A tryptophan sits amid the helices that form the binding site on this target, a Sel1 repeat-containing protein from Variovorax. We start from a 63-residue minibinder that lays two helices across the site. All structures and binding effects here are computational predictions, with no experimental measurements behind them.

Target: MTVRQRLPRSSRRRKATESETLPHVHDGLEPEGGPELRSDAISLEAAIAMTGISKRTLWRRVSDGTIAKHKEDARGRAMLAFAQIVGLIKLELSDEDLHMIVKADSGDANAQADVGGMFFVAGRFDAAVYWFDLAAAQGSADAMQWLGNCHASGLGVPKDDSLAIMWIAKAASLGHPVACQQIQGMRAGCSEP

Starting binder: QEEEEFREELREQFEQNFERLKEQARRFGARSPRLRKEAERALRKVFEDQFKLAFALRKALKQ

The two are predicted to dock like this:
């Protein structure tokens, strides 16, 4: 509920257990999500980031029919059939995870930060940084705090203490509680010989 | 050794930070033993590098 003026969604969940014979709406009903989620598209750039597969290889799979291409979205982005990308991510992903990824790709900053965290915990740091960068560009303090951690430890980006401090300080300036504590800890030792 | 003494002095202050980092990651790492192990490894590295980052800043500010 943080940075949100409006939440346009057109997704719905497909329920695998109940749909063994028939498809269906997830019990945690998603407004607008169902039809677009069953035929959901994902941007080419997000597909590259999440799979680690090159742009050229993904286009080759489009050419040979292995991956279906969808119409470009309203922003002119090349879009691929998400159902055919999911297995290439190589993570066990719940329906909730899949819907969050689609939401993140459509521009929701909170979803972008959450998806970045998911990839981070899975050890997929390049993918995590992709999503954190997008969320941080939209002012997500959560994403800024994680980017700081990534730069401090060289996860998905080269280790860089200066960038780490910069990102953590930005998150702290927005009131992020973990970042605030990180900054306090860094400064509290200034009186120690 | 100076770094180790700094770690010890600030351990209490940083423990809450570590618990918050664990909570942030818990929502994503519980689904699979492999993901849980990756989460633990990543968090341990972040936690340790946080002490190093704080120590580096302290030395820069004391000059």
């Amino acid at each position: 509920m943080t940075v949100r003026q409006r939440l346009p969604r057109s997704s719905r969940r497909r329920k695998a257990t109940e749909s063994e014979t028939l498809p269906h709406v997830h019990d945690g009903l998603e407004p607008e999500g169902g039809p677009e989620l069953r035929s959901d598209a994902i941007s080419l750039e997000a597909a590259i980031a999440m799979t680690g597969i090159s742009k050229r290889t993904l286009w080759r799979r489009v050419s040979d029919g292995t991956i279906a291409k969808h119409k470009e979205d309203a922003r002119g982005r090349a879009m691929l059939a998400f159902a055919q990308i999911v297995g290439l991510i190589k993570l066990e992903l719940s329906d909730e995870d899949l819907h969050m990824i689609v939401k993140a790709d459509s521009g929701d900053a909170n979803a972008q930060a959450d998806v970045g965290g998911m990839f981070f915990v899975a050890g997929r740091f390049d993918a995590a940084v992709y999503w954190f960068d997008l969320a941080a560009a939209q002012g997500s303090a959560d994403a800024m705090q994680w980017l700081g951690n990534c730069h401090a430890s060289g996860l998905g980006v080269p280790k860089d203490d200066s960038l780490a401090i910069m990102w953590i300080a930005k998150a702290a300036s927005l009131g992020h509680p973990v970042a605030c504590q990180q900054i306090q800890g860094m400064r509290a030792g200034c009186s120690e010989p | 050794q100076e770094e180790e003494e700094f770690r010890e002095e600030l351990r209490e202050q940083f423990e809450q930070n570590f618990e918050r980092l664990k909570e942030q990651a818990r929502r994503f790492g519980a689904r699979s033993p492999r993901l849980r192990k990756e989460a633990e490894r990543a968090l341990r590295k972040v936690f340790e590098d946080q002490f190093k980052l704080a120590f580096a800043l302290r030395k820069a500010l004391k000059q």

Each design is compared with the reference, the best binder so far. Residues numbered up to 63 below are the binder's, and higher numbers are the target's.

## Design 1: positions 21 and 61

Glutamine in place of both Leu21 and Leu61 makes the binder much stickier toward the target, by prediction. Leu21, in the first helix, lies against the target's Trp146 and Val178. Gln21 keeps the tryptophan contact and adds hydrogen bonds to Gln145 and Asn149, so its amide seems to suit this partly polar spot. Gln61, near the end of the second helix, keeps its contact with Cys190 and bonds to that residue's backbone. The binder also shifts, bringing Phe28 onto Trp146. Either change could be responsible, and both enter the reference.

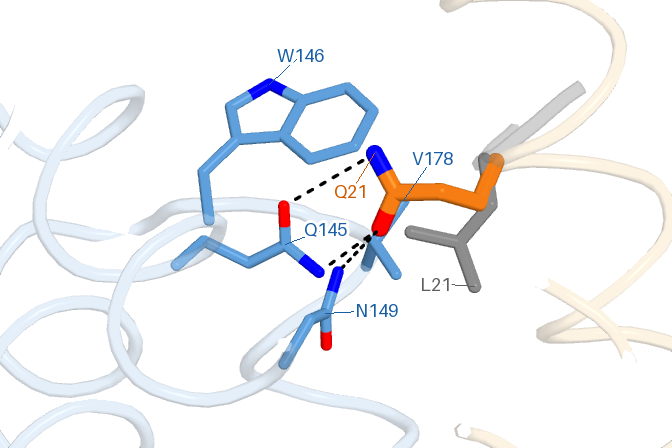
Glutamine (orange) in place of Leu21 (gray), with the target's Gln145, Trp146, Asn149 and Val178 in blue. Throughout, dashed lines are the polar contacts of just the one model drawn; the discussion ignores those that don't recur across predictions.

## Design 2: positions 14 and 21

Computationally, a binder with leucine in place of Phe14 and serine in place of Gln21 compares very unfavorably with the reference. No reliable bound arrangement emerges. Serine is probably too short to reproduce glutamine's hydrogen bonds, and leucine may cover the target's Gly185 less well than a flat ring. Both changes are dropped.

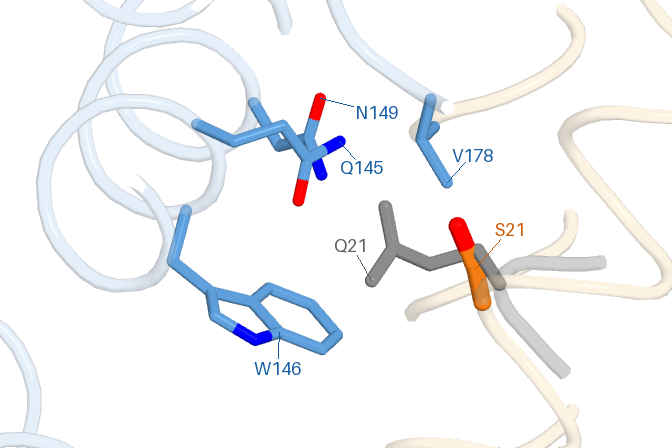
Serine in place of Gln21, with the target's Gln145, Trp146, Asn149 and Val178.

## Design 3: positions 13, 31 and 38

Isoleucine in place of Gln13 and Glu38, with aspartate in place of Arg31, produces far weaker predicted binding. Ile13 rests on Gln181 and Gln184, and Ile38 grazes the target. Arg31, in the loop between the helices, lightly touches acidic Glu92 and Asp97, whereas Asp31 holds no contact, plausibly through charge repulsion. The binder shifts, pulling Leu10 and Phe14 off Gly185. The reference stands.

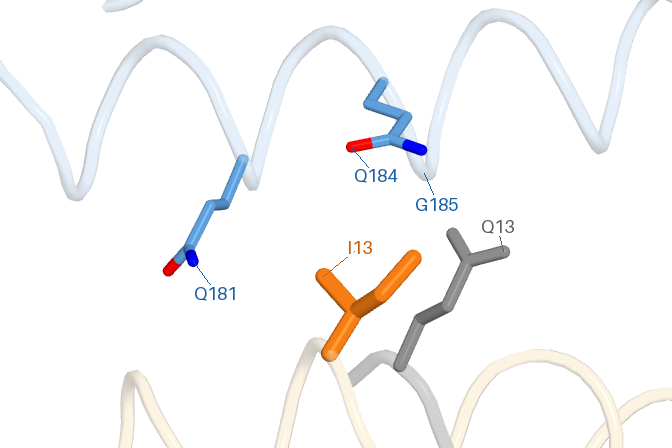
Isoleucine in place of Gln13, with the target's Gln181, Gln184 and Gly185.

## Design 4: positions 2, 10 and 39

With methionine in place of Glu2, histidine in place of Leu10 and proline in place of Ala39, the binder is predicted to bind much worse. Position 2 has no lasting contact either way. His10 lies on Ala188 instead of Gly185, and Phe14 leaves Gly185 too. Pro39 still meets Val121, but proline lacks a backbone amide hydrogen and may strain the second helix. None is kept.

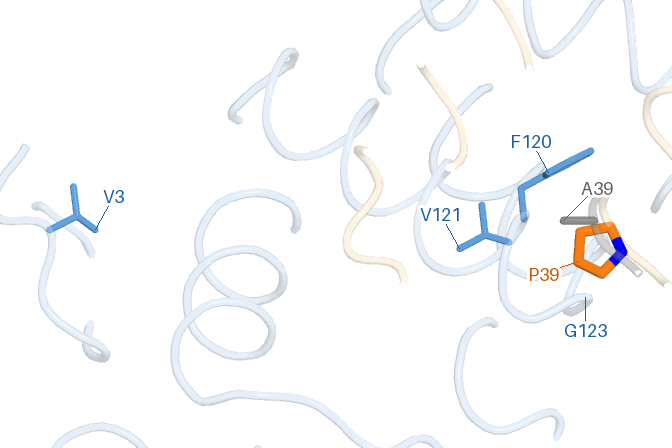
Proline in place of Ala39, near the target's Phe120, Val121 and Gly123.

## Design 5: positions 13, 20 and 46

Histidine in place of Gln13, leucine in place of Arg20 and isoleucine in place of Val46 render the modelled binder far stickier. Where Gln13 only brushes the target, His13 rests on Gln181 and Gln184 and hydrogen-bonds to the backbone of Gln181 and Gly185. Ile46, one carbon larger than valine, keeps Asn149 and reaches hydrophobic Phe120 and Leu155. Leu20 gives up a hydrogen bond to Gln181 and most of its contact with Val178, so positions 13 and 46 are the likelier contributors. All three join the reference.

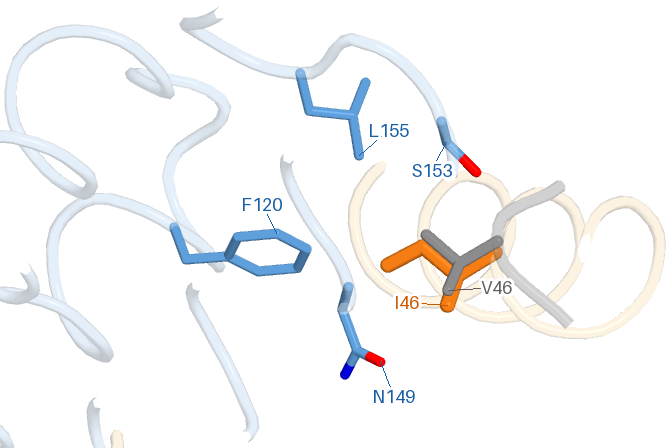
Isoleucine in place of Val46, with the target's Phe120, Asn149, Ser153 and Leu155.

## Design 6: positions 31 and 49

Lysine in place of Arg31 and threonine in place of Asp49 compare very poorly with the reference in the calculation. The binder has no trustworthy placement. In the reference, Arg31 forms a salt bridge with Asp97 and leans on Met118, while Asp49 hydrogen-bonds to Ser153. Lysine keeps the charge but lacks arginine's broad, flat tip, and threonine may not reach the serine. Neither is retained.

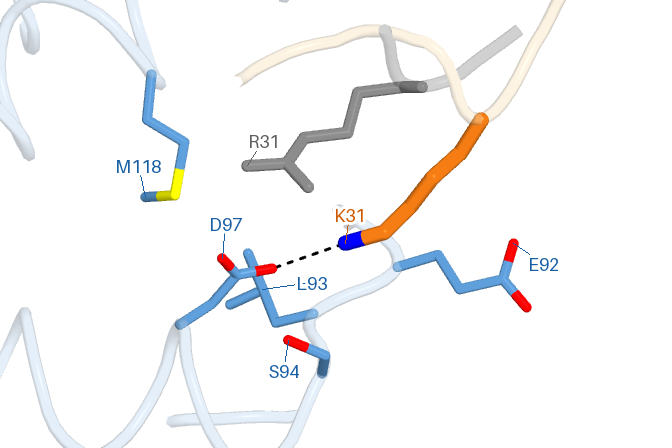
Lysine in place of Arg31, near the target's Glu92, Asp97 and Met118.

## Design 7: positions 14 and 24

What leucine in place of Phe14 and tyrosine in place of Gln24 produce is much weaker predicted binding. The model cannot place the complex with confidence. Gln24 only skims His176, Pro177 and Val178, so it has little contact to lose. Leu14 has now appeared in two such designs, which casts suspicion on it without isolating it. The reference is unchanged.

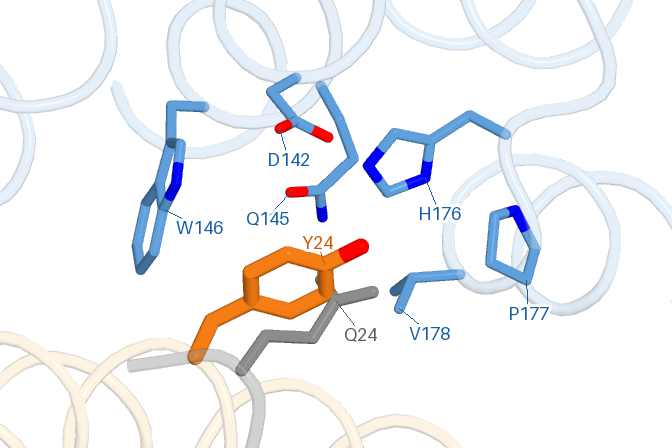
Tyrosine in place of Gln24, near the target's Asp142, His176, Pro177 and Val178.

## Design 8: positions 10 and 29

Versus the reference, tryptophan in place of Leu10 with leucine in place of Gly29 is expected to bind far worse. Trp10 sits on Ala188 instead of Gly185. Leu29 presses on Val121, which the glycine hardly touches, but nearby Phe28 loses Trp146 and Arg31 loses Met118. The loop may need glycine's flexibility to seat these neighbors. Both changes are discarded.

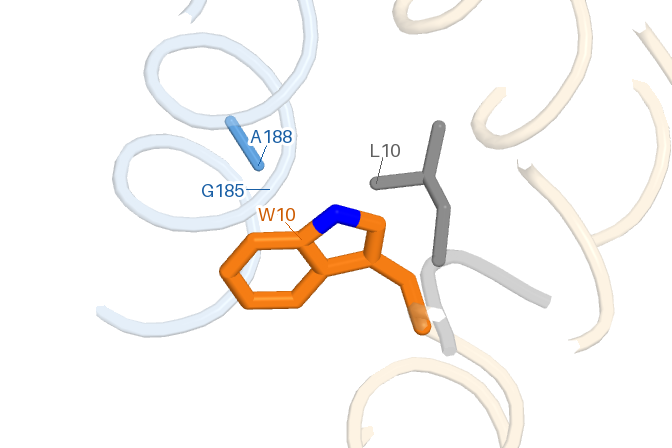
Tryptophan in place of Leu10, with the target's Gly185 and Ala188.

## Design 9: positions 38, 39 and 51

Arginine in place of Glu38, valine in place of Ala39 and isoleucine in place of Phe51 leave the binder much less sticky in the model. Arg38 gains a hydrogen bond to the backbone of Gly123, Val39 stays on Val121, and position 51 remains out of steady contact. Yet His13 loses Gln181 and Ala25 loses Trp146, suggesting that changes in the second helix can unsettle the first. The reference holds.

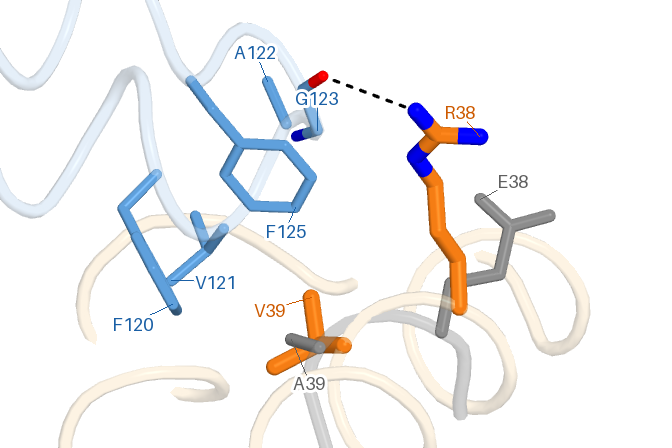
Valine in place of Ala39 and arginine in place of Glu38, near the target's Phe120, Val121, Ala122 and Gly123.

## Design 10: positions 24 and 54

Computationally, tyrosine in place of Gln24 and tryptophan in place of Ala54 fare far worse than the reference. Tyr24 hydrogen-bonds to Asp142 and His176, and Trp54 extends alanine's contact with Met186 to Gly185. Meanwhile Leu10 loses Gly185, Arg31 loses Met118 and Gln50 loses Ala152. The large rings may gain their contacts at the expense of the overall fit. Neither is carried forward.

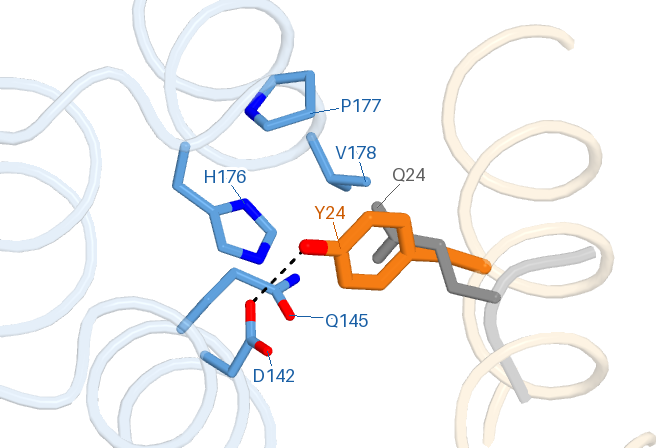
Tyrosine in place of Gln24, with the target's Asp142, His176 and Val178.

## Design 11: positions 21 and 29

Arginine in place of Gln21 and alanine in place of Gly29 give much weaker computed binding. No dependable complex forms in the model. Arginine is longer than glutamine and cannot accept hydrogen bonds with its side chain, so it may fit poorly between Gln145 and Asn149. Alanine may also restrict the loop. We keep the reference.

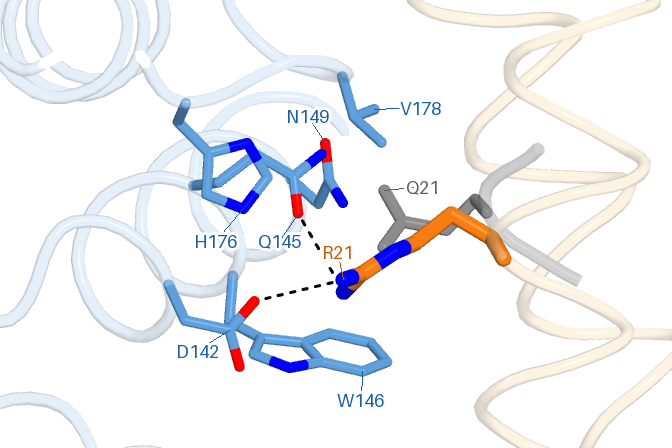
Arginine in place of Gln21, near the target's Gln145, Trp146 and Asn149.

## Design 12: positions 10 and 57

Isoleucine in place of Leu10 and glutamate in place of Leu57 are predicted to bind much worse than the reference. Ile10 trades Gly185 for glancing contact with Ala188 and Gly189. Glu57 scarcely reaches Cys190, where leucine sits snugly, and a charge probably suits this nonpolar patch poorly. Both are set aside.

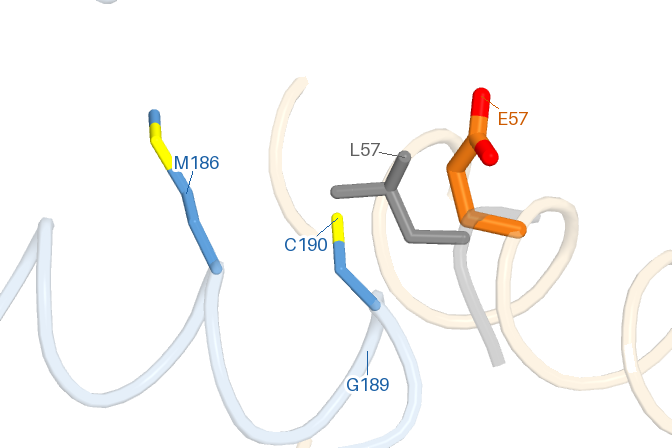
Glutamate in place of Leu57, with the target's Met186, Gly189 and Cys190.

## Design 13: positions 31, 39 and 43

Threonine in place of Arg31, valine in place of Ala39 and glycine in place of Leu43 make the binder far less sticky, by prediction. Its position on the target is uncertain. Threonine cannot form a salt bridge with Asp97, and valine adds bulk beside Val121. Glycine removes the side chain that covers Phe120 and Trp146 and may loosen the helix. The reference remains.

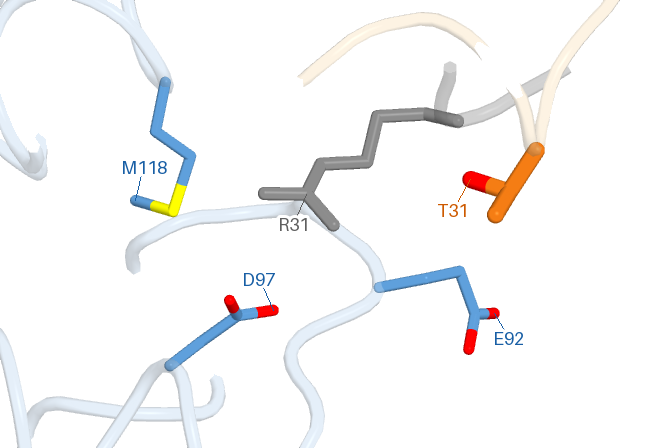
Threonine in place of Arg31, laid onto the earlier design's pose, with the target's Glu92, Asp97 and Met118.

## Design 14: positions 11, 24 and 53

In the calculation, glutamate in place of Arg11, tyrosine in place of Gln24 and isoleucine in place of Leu53 compare very unfavorably with the reference. Position 11 has no stable contact before or after, Tyr24 finds none this time, and Ile53 keeps leucine's contacts with Asp161, Ile165 and Met186. These local contacts do not explain the result, though His13 does lose its backbone hydrogen bonds. None is adopted.

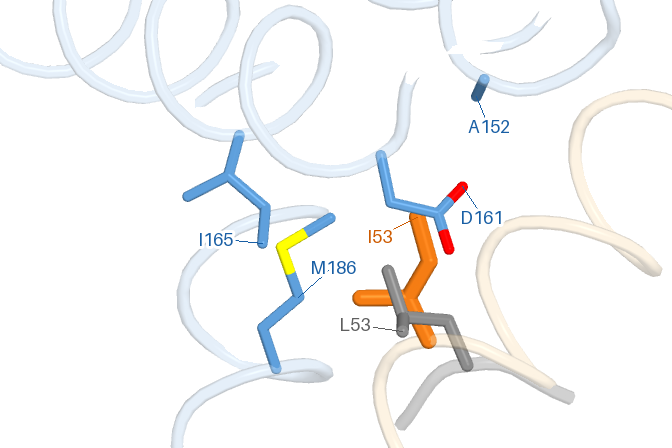
Isoleucine in place of Leu53, with the target's Ala152, Asp161, Ile165 and Met186.

## Design 15: positions 10 and 57

Isoleucine in place of Leu10 and phenylalanine in place of Leu57 yield far weaker predicted binding. Phe57 spreads from Cys190 onto Ile165, Met186 and Gly189, but Ile10 again leaves Gly185. Farther off, Arg31 loses Met118, Leu43 loses Phe120 and Phe47 loses Gln182. A richer contact at one end evidently need not improve the whole interface. Neither change is kept.

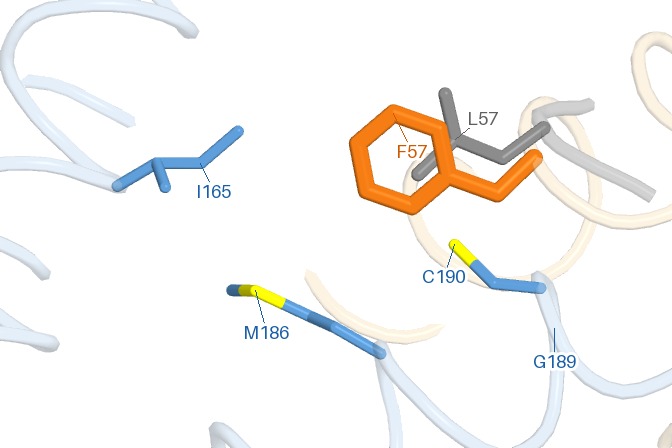
Phenylalanine in place of Leu57, with the target's Ile165, Met186, Gly189 and Cys190.

## What the target wants

Design 5 is the best overall, carrying His13, Leu20, Gln21, Ile46 and Gln61. Its interface is confidently modelled, and its predicted binding is far better than the starting binder's.

Final binder: QEEEEFREELREHFEQNFELQKEQARRFGARSPRLRKEAERALRKIFEDQFKLAFALRKAQKQ

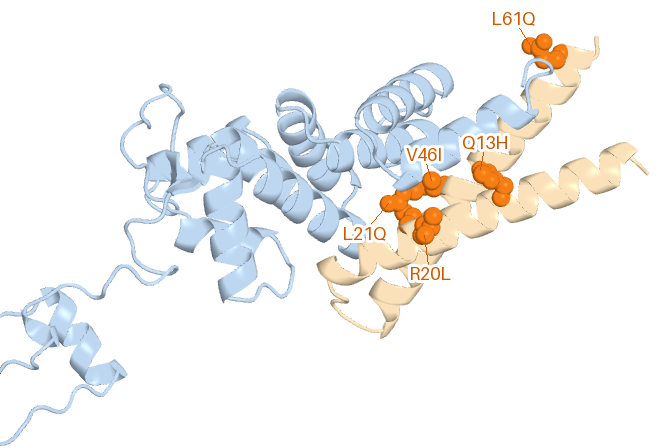
The final complex, with the target in pale blue, the binder in pale orange and side chains that differ from the start as orange spheres.

Because the changes came in groups, preferences at single positions are inferences. The predictions favor hydrophobic side chains over the target's Phe120, Val121 and Trp146, supplied by the binder's Phe28, Leu43 and Ile46, with small alanines at 25 and 39. Leu10 and Phe14 cover Gly185, while Leu53, Ala54 and Leu57 meet the patch around Met186 and Cys190.

They also favor polar groups with the right reach: glutamine at 21 for Gln145 and Asn149, histidine at 13 for the backbone of Gln181 and Gly185, arginine at 31 for Asp97, and aspartate at 49 for Ser153. Arg27 adds salt bridges to Asp114 and Asp142, and Gln50 bonds to Asn149 and Gln182.

The predictions argue against replacing Leu10, Phe14, Gln21, Gly29 or Arg31, enlarging Ala39, putting a negative charge at 57, and adding large rings at 24, 54 or 57, whose new contacts come with losses elsewhere.